The target was a STAS domain-containing protein from Bacillaceae, and the sequence used may represent one domain of it. Its binding site was a mostly helical surface that combined hydrophobic side chains with charged and polar ones.

Target sequence: MPMKLSELKQHFSDKIEENSELLTEILMKEMSQFYNYEFVNEEAKERTTRYFYDLVRMVSEGLKDEDVKEQAFKWGEGIGFYSVENNGDLGNTIKGATVYKNVIWSFIFEEGKKINAEPDDMLHVISEIDHIFNMMVHGFSTAFTSNAEKLLKESRDLYLKISVPIVPITQKLAVLPLIGEINEMRSETLIVDTLDTCVNKRLETLVIDLSGVVEVDLIGIEVLFKLLRSLNLLGVKPVITGMRGEISKTFVNLGINLENIAIHSNLEQALKELEFF

The starting design was a 92-residue minibinder: SIMGIIMEAFNIIKNMMEAFLRQVKKIEEDAKKNGETEEEMLQKIREDYEILQDAGRMVIRRTFRQNGYILTEQQVEDLLEMLLKEILKELL

Predicted complex (target, then binder):
């Protein structure tokens, strides 16, 4: 007499549970052969054994109508983070998913043949297991995506933090020492962070020290001019120091008017003129 | 979140707008002292506001870029318009 679908799912669940050690051993063997590795120590072997045992357990529990979606996702995420930490790639990690899927599907298929299960019922069982595996793959993918986003954010934050070092002198006076190249990527960060700092600290004067700037192209000159105009707009007096003749000449050649901006030959002179008080 | 990024940009631009409005009062005082016409005064204010708008665009682009998003020019303009409108409602 044909089994009801609920009885069939319970049957497969029981068979997977009864064979959990065997299935775990098969998974360990097949993955080791696929990736051509050997365990470096007993701890690594035990950890990997636990991962595959947990996979087998989740399939068994999922067939008992337990919601294992979050577990499956976290399992995949954990393996994904491990792969990322060991310089694995997403494509190679996904290839491994085929291996454990084939082990489980082969077991279910052979067991279904033994009990002469109806094809439509087998489709339901395979579909439910496939949902569990899809959540595991989703976890893999998320780990790689999250790591890439994290590294991009950390790299960008470090670059931006280094680029705008404003040095407070008094409550109303600070120095912006510009060093190196001013380029298009750096320009918005330079301007935004400088303006934000000046406004938040209620600075009345910002000394822009150009002594560390050897040469500047037309983009850099435009960036400097935008910074100067924006400071004035917000009530912060810009003072330039250390401007080399090449830069001064470029401003004149471009028709940029510095008429209302205090300019001093060096930082010491600028600070002396501003008197700290 | 997207809303968190928008609020960060809002707060930075709001602080800049507050500083700008203080400078508008100075522009009005200077215009009276120097005998400038109302039209001359308003032209200075309009020019300064355009610079503020440009700074606002830079804030929006930088804040979203820091969170992994690159906006189109239209998206930047739409968000700027919305943020400036909401900021002015709050300050005035």

All structures were computed, and every statement about binding is a prediction drawn from a modeled interface, not a measurement.

At the start, binder helices 1 and 2 covered the target's hydrophobic Ile191, Val192, Leu195, Val199, Leu233 and Leu234, while arginines on helix 2 paired with target Glu188 and Asp193. Each trial was made from, and compared with, the best design so far, called the reference. All substitutions were in the binder.

Trial 1 combined Asp48→Ala and Arg61→Leu in helix 2. Asp48 had rested against target Leu233, and Arg61 had formed a salt bridge with target Glu188. The variant was a poorer predicted binder. It could not be placed reliably on the target; loss of the salt bridge may have contributed, but the two effects were not separable.

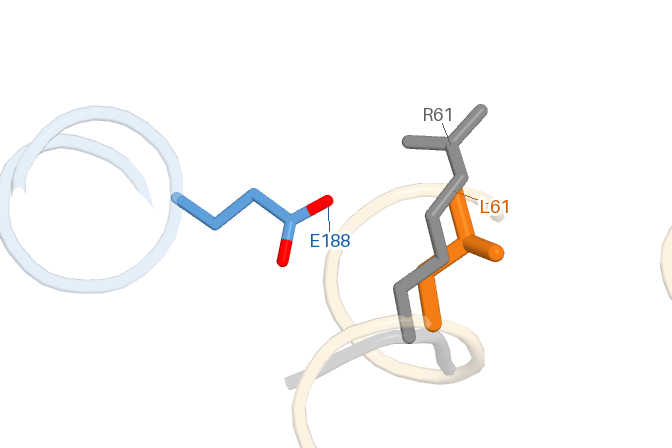
Arg61→Leu is shown beside target Glu188, with the old side chain in gray, the new one in orange and the target in blue. Only one of the repeated predictions is pictured each time, with dashes for its possible hydrogen bonds; some don't hold up in repeat predictions, and the text doesn't count them.

Trial 2 paired Gln23→Met in helix 1 with Met58→Ile in helix 2. Gln23 had touched target Leu234 and Gly235, and Met58 had lain against target Glu188 and Ile191. A far poorer predicted binder resulted. Its position was too uncertain to assign contacts, and either the lost amide or the shorter, branched isoleucine could have been responsible.

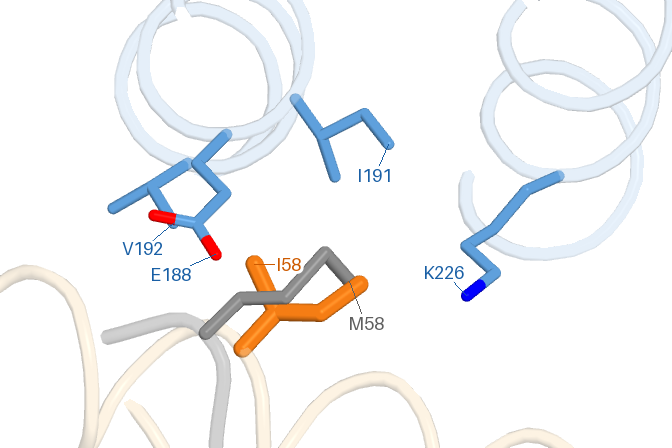
Met58→Ile is shown with target Glu188, Ile191, Val192 and Lys226.

Trial 3 made Ile12→Glu in helix 1 and Leu52→Met in helix 2, replacing residues that contacted target Asp196 and Leu233, respectively. This design was a poorer predicted binder and had no dependable pose. Repulsion between the new glutamate and Asp196 was a plausible cause, although a cost from the methionine could not be excluded.

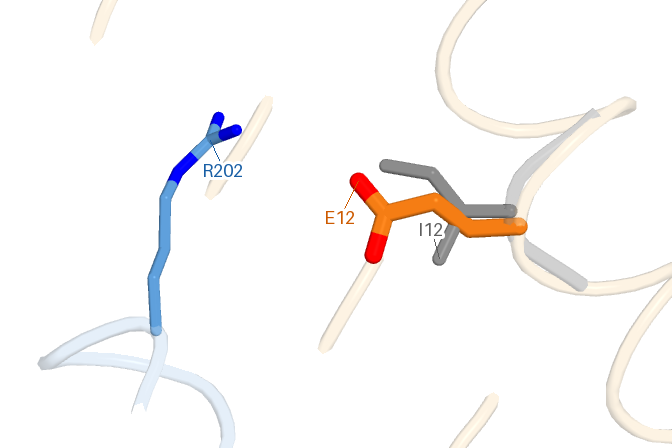
Ile12→Glu is shown with target Arg202, with the old binder superimposed on the new pose.

In trial 4, Met58→Thr accompanied Gln66→Glu. Met58 had met target Glu188 and Ile191, and Gln66, farther along helix 2, had touched target Leu160. The pair gave a far poorer predicted binder. No trustworthy contacts emerged, though threonine may have been too short to replace methionine, or the added negative charge may have been unfavorable.

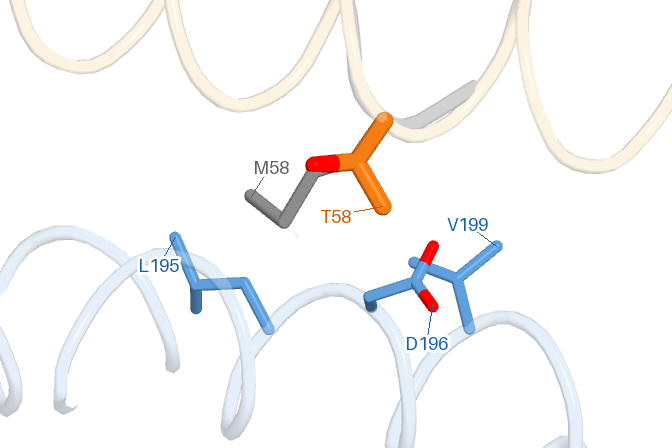
Met58→Thr is shown with target Leu195, Asp196 and Val199, with the old binder overlaid on the new pose.

Trial 5 introduced Gln23→Asn and Gln75→Glu. Gln23 had lain beside target Leu234 and Gly235, whereas Gln75, in helix 3, had no consistent partner on the target. The variant was a better predicted binder and became the reference, carrying both substitutions forward. Asn23 formed a hydrogen bond to the backbone of target Leu233, while Glu75 stayed out of regular contact. The shorter amide probably suited the backbone at the end of that target helix, but neither substitution was tested alone.

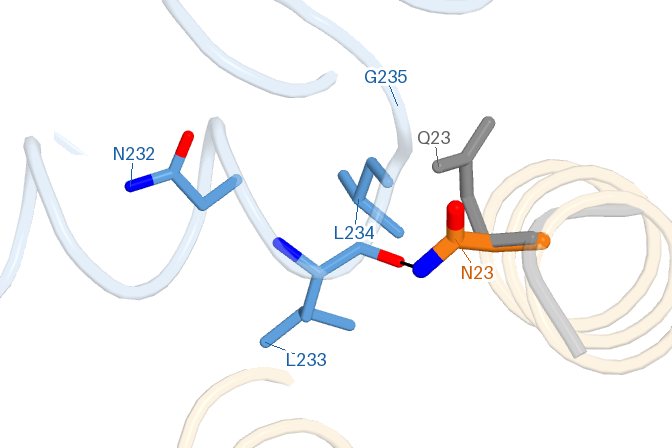
Gln23→Asn is shown with target Asn232, Leu233, Leu234 and Gly235.

Trial 6 tested Glu50→Pro at a helix 2 position without persistent target contact. This design was a far better predicted binder and replaced the reference. Pro50 did not engage the target either, although binder Arg22 gained a contact with target Arg202, which hardly explained so large an effect. Proline restricts the backbone and often bends helices, so it may have adjusted how helix 2 presented its neighbors; removal of the negative charge may also have mattered.

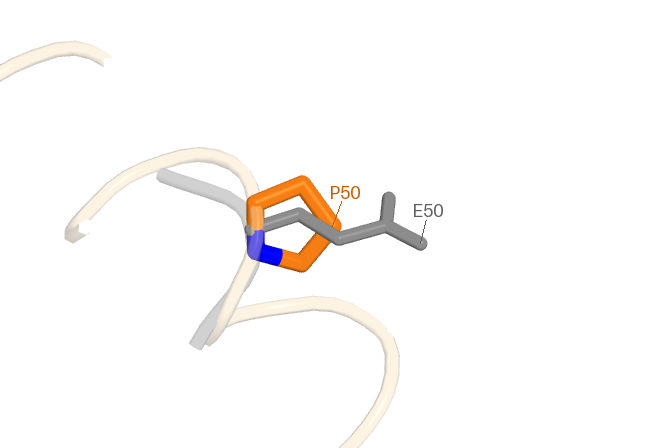
Glu50→Pro is shown with no target residue near enough to draw.

Trial 7 combined Leu52→Phe and Val59→Lys, at helix 2 positions that contacted target Leu233 and Val192, respectively. The result was a far poorer predicted binder, with no reliable placement. Burying a lysine charge against valine would be costly, and phenylalanine might have crowded Leu233, but the contribution of each remained unknown.

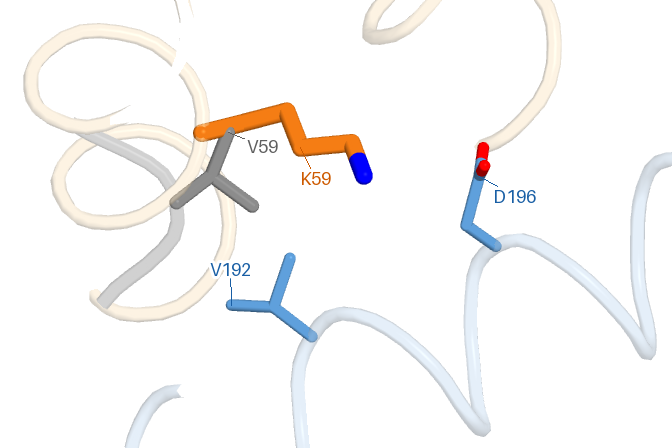
Val59→Lys is shown with target Val192 and Asp196.

In trial 8, Glu28→Lys reversed the charge of a helix 1 residue that had no regular target contact. Predicted binding was essentially unchanged, and the reference was retained. Lys28 also lacked a partner. Elsewhere, binder Asp48 gained a salt bridge with target Arg229, and binder Ile51 and Met58 reached target Ser230 and Lys226, respectively, so added contacts did not by themselves signal an improvement.

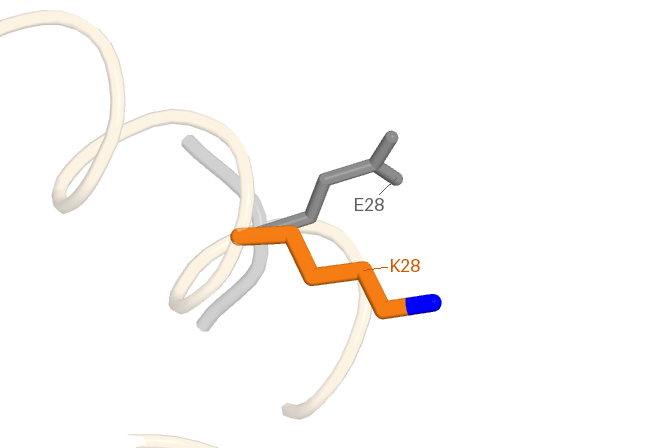
Glu28→Lys is shown without target residues, none being close enough to draw.

Trial 9 made Asp48→Ile, where the aspartate had touched target Leu233. The variant proved a far poorer predicted binder. Ile48 still met Leu233, but helix 1 lost the contacts of Ile12 with target Asp196 and Met16 with target Leu234, as well as the hydrogen bond from Asn15 to target Asn200. These distant losses suggested that the branched hydrophobic side chain had shifted the binder on the site.

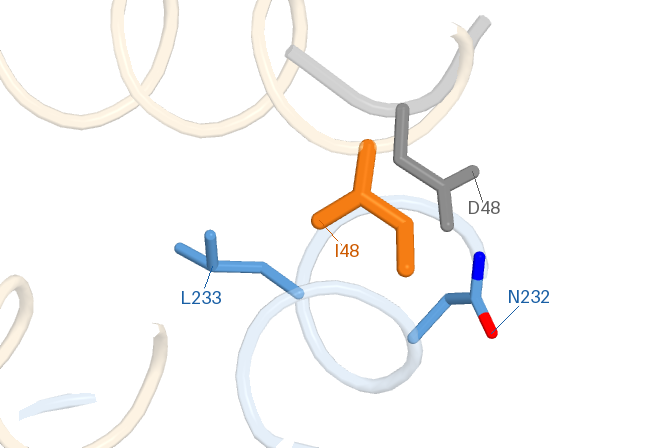
Asp48→Ile is shown with target Asn232 and Leu233.

Trial 10 examined Gln66→Asp. In the reference, Gln66 only grazed target Leu160 and Lys161. The variant was a comparable predicted binder and was not carried forward. Asp66 made no lasting contact, and binder Arg62 lost touch with target Thr189, suggesting that these contacts contributed little.

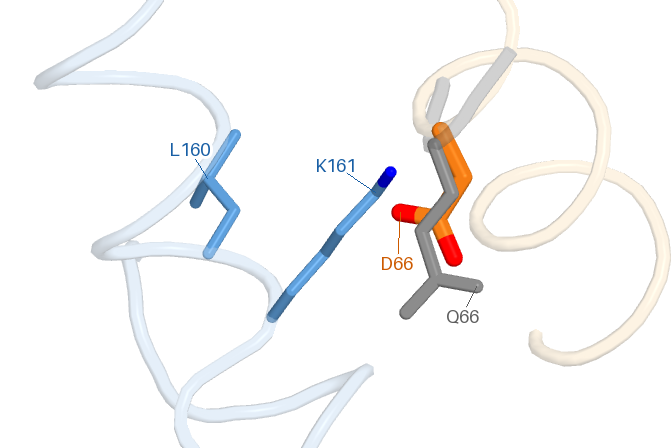
Gln66→Asp is shown with target Leu160 and Lys161.

Trial 11 joined Met58→Trp with Gln66→Asp. Met58 had lain across target Glu188 and Ile191, and Gln66 had brushed target Leu160 and Lys161. Together the substitutions produced a poorer predicted binder. Trp58 kept Ile191 but exchanged Glu188 for target Lys226, and Asp66 was again unengaged. Because Gln66→Asp alone had been neutral, the likely cause was tryptophan, whose rigid ring may have fitted less well than flexible methionine.

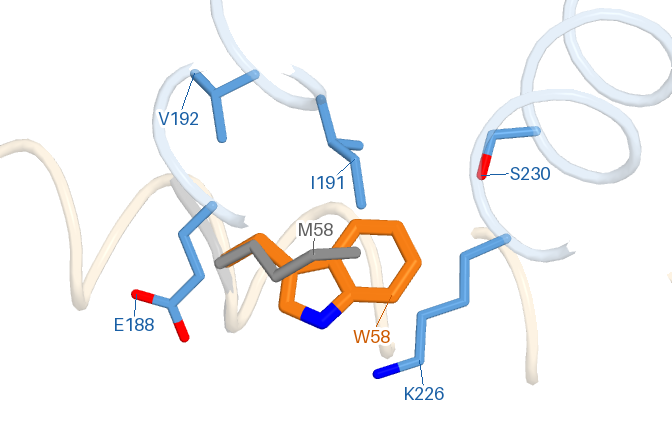
Met58→Trp is shown with target Glu188, Ile191, Val192, Lys226 and Ser230.

In trial 12, Leu52→Thr replaced a side chain that sat against target Leu233. This gave a far poorer predicted binder. Thr52 no longer held a target contact, and a new one between binder Met58 and target Lys226 did not compensate. The small, polar threonine probably left Leu233 less well covered.

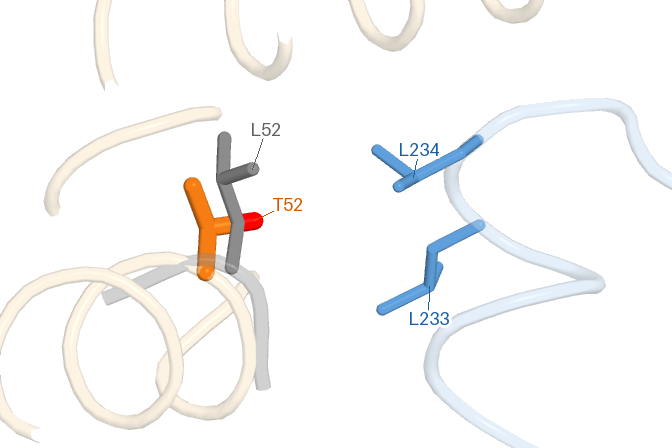
Leu52→Thr is shown with target Leu233 and Leu234.

Trial 13 tested Asp48→Val, again replacing the aspartate next to target Leu233. The design was a poorer predicted binder, though by less than with isoleucine. Val48 preserved the Leu233 contact, so the contacts did not explain the decline. Both replacements were uncharged and branched close to the backbone, and either property might have been unsuitable near target Arg229.

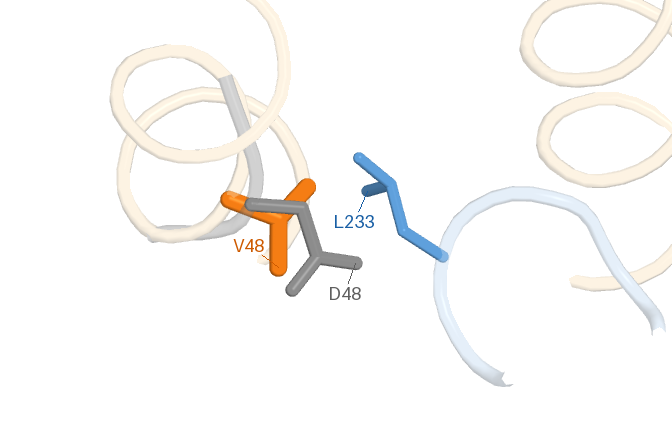
Asp48→Val is shown with target Leu233.

Trial 14 introduced Met16→Tyr in helix 1, where methionine had nestled against target Leu195 and Leu234. A poorer predicted binder was obtained. Tyr16 kept both contacts, reached target Asp196 and Val199, and formed hydrogen bonds to Asp196 and the backbone of target Val192. Binder Arg62 gained a salt bridge with Asp196 but left target Thr189, while binder Ile12 lost Asp196 and binder Asn15 lost its hydrogen bond to target Asn200. The bulky ring seemed to gain its contacts at the expense of its neighbors.

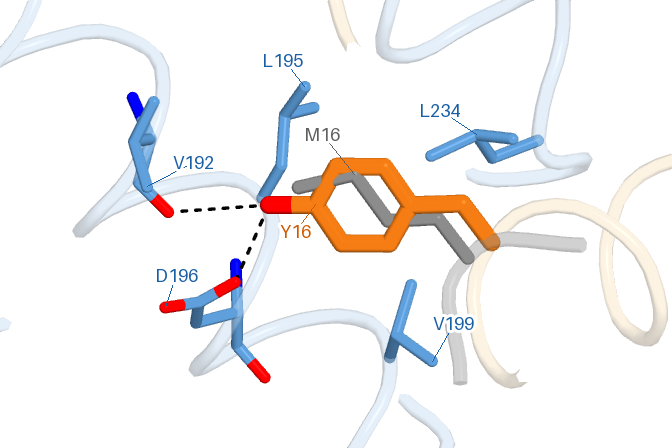
Met16→Tyr is shown with target Val192, Leu195, Asp196, Val199 and Leu234.

Trial 15 made Ala19→Val at a helix 1 position touching target Val199 and Leu234. The variant was a far poorer predicted binder. Val19 met the same residues, but binder Asn15 lost its hydrogen bond to target Asn200, and binder Arg22 moved away from target Arg202. The space apparently suited a methyl group, with valine wedging the helix outward.

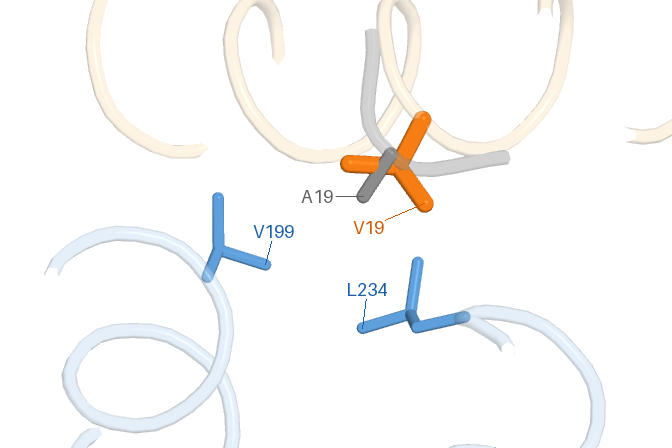
Ala19→Val is shown with target Val199 and Leu234.

Trial 16 combined Ala19→Val and Met58→Thr. The alanine had contacted target Val199 and Leu234, and the methionine target Glu188 and Ile191. This too was a far poorer predicted binder, and its pose was unresolved. Valine alone had caused a large decline, so little could be inferred about threonine.

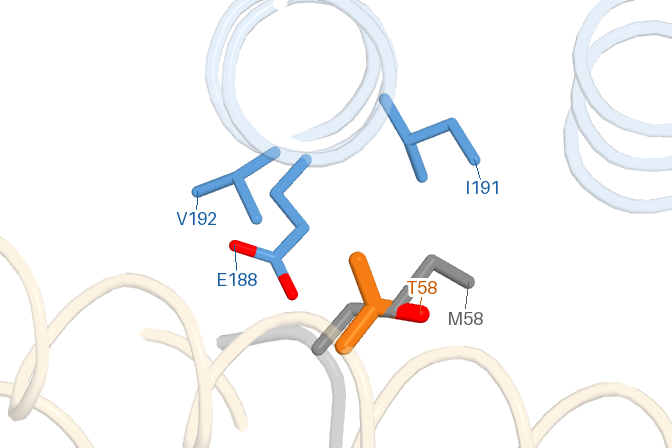
Met58→Thr is shown with target Glu188, Ile191 and Val192.

Trial 17 paired Phe20→Met and Arg22→Gln in helix 1. Phe20 had leaned on target Leu233, and Arg22 had touched the likewise positive target Arg202. Predicted binding stayed about level, leaving the reference in place. Met20 maintained the Leu233 contact, while Gln22 had no stable partner. Methionine may have stood in for the ring, and relief of charge repulsion may have balanced the lost contact, although opposing effects of the two substitutions were also possible.

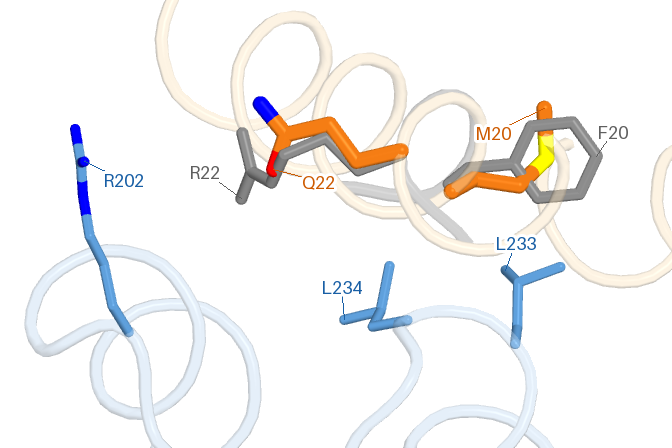
Phe20→Met and Arg22→Gln are shown with target Arg202, Leu233 and Leu234.

The best design overall came from trial 6 and carried Gln23→Asn, Glu50→Pro and Gln75→Glu. It was a far better predicted binder than the starting design, and its interface was modeled with confidence.

Final sequence: SIMGIIMEAFNIIKNMMEAFLRNVKKIEEDAKKNGETEEEMLQKIREDYPILQDAGRMVIRRTFRQNGYILTEQEVEDLLEMLLKEILKELL

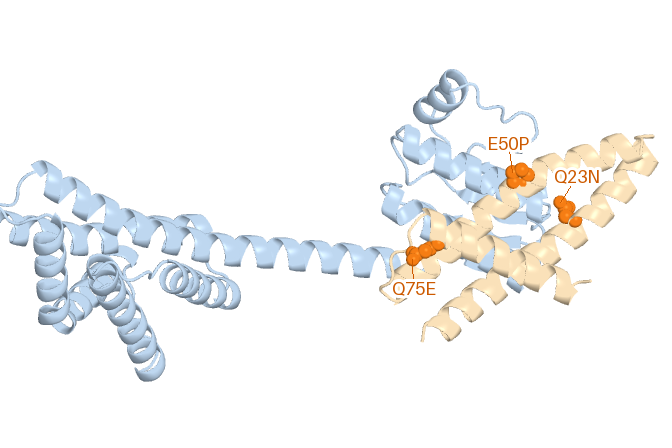
The final complex is shown with the target in pale blue, the binder in pale orange and the side chains that differ from the start as orange spheres.

Taken together, the predictions favored closely fitted hydrophobic side chains on two binder helices. On helix 1, these were a flexible Met16 against target Leu195 and Leu234, a small Ala19 against Val199 and Leu234, and phenylalanine or possibly methionine at position 20 against Leu233. On helix 2, Ile51 and Leu52 also covered target Leu233, Met58 covered Ile191, and Val59 covered Val192.

Around this core, the favored design placed polar groups. Binder Asn15 formed a hydrogen bond to target Asn200, and binder Asn23 bonded to the backbone of target Asn232 and Leu233. Salt bridges joined binder Asp54 to target Lys226, binder Arg61 and Arg65 to target Glu188, and binder Arg62 to target Asp193, although none was tested in isolation. The predictions also favored aspartate at binder position 48 and proline at 50, and were indifferent to the single substitutions at 28 and 66. They argued against enlarging Ala19, placing bulky rings at 16 or 58, making 52 small and polar, or putting branched hydrophobic residues at 48, and, less certainly, against charges at 12 or 59.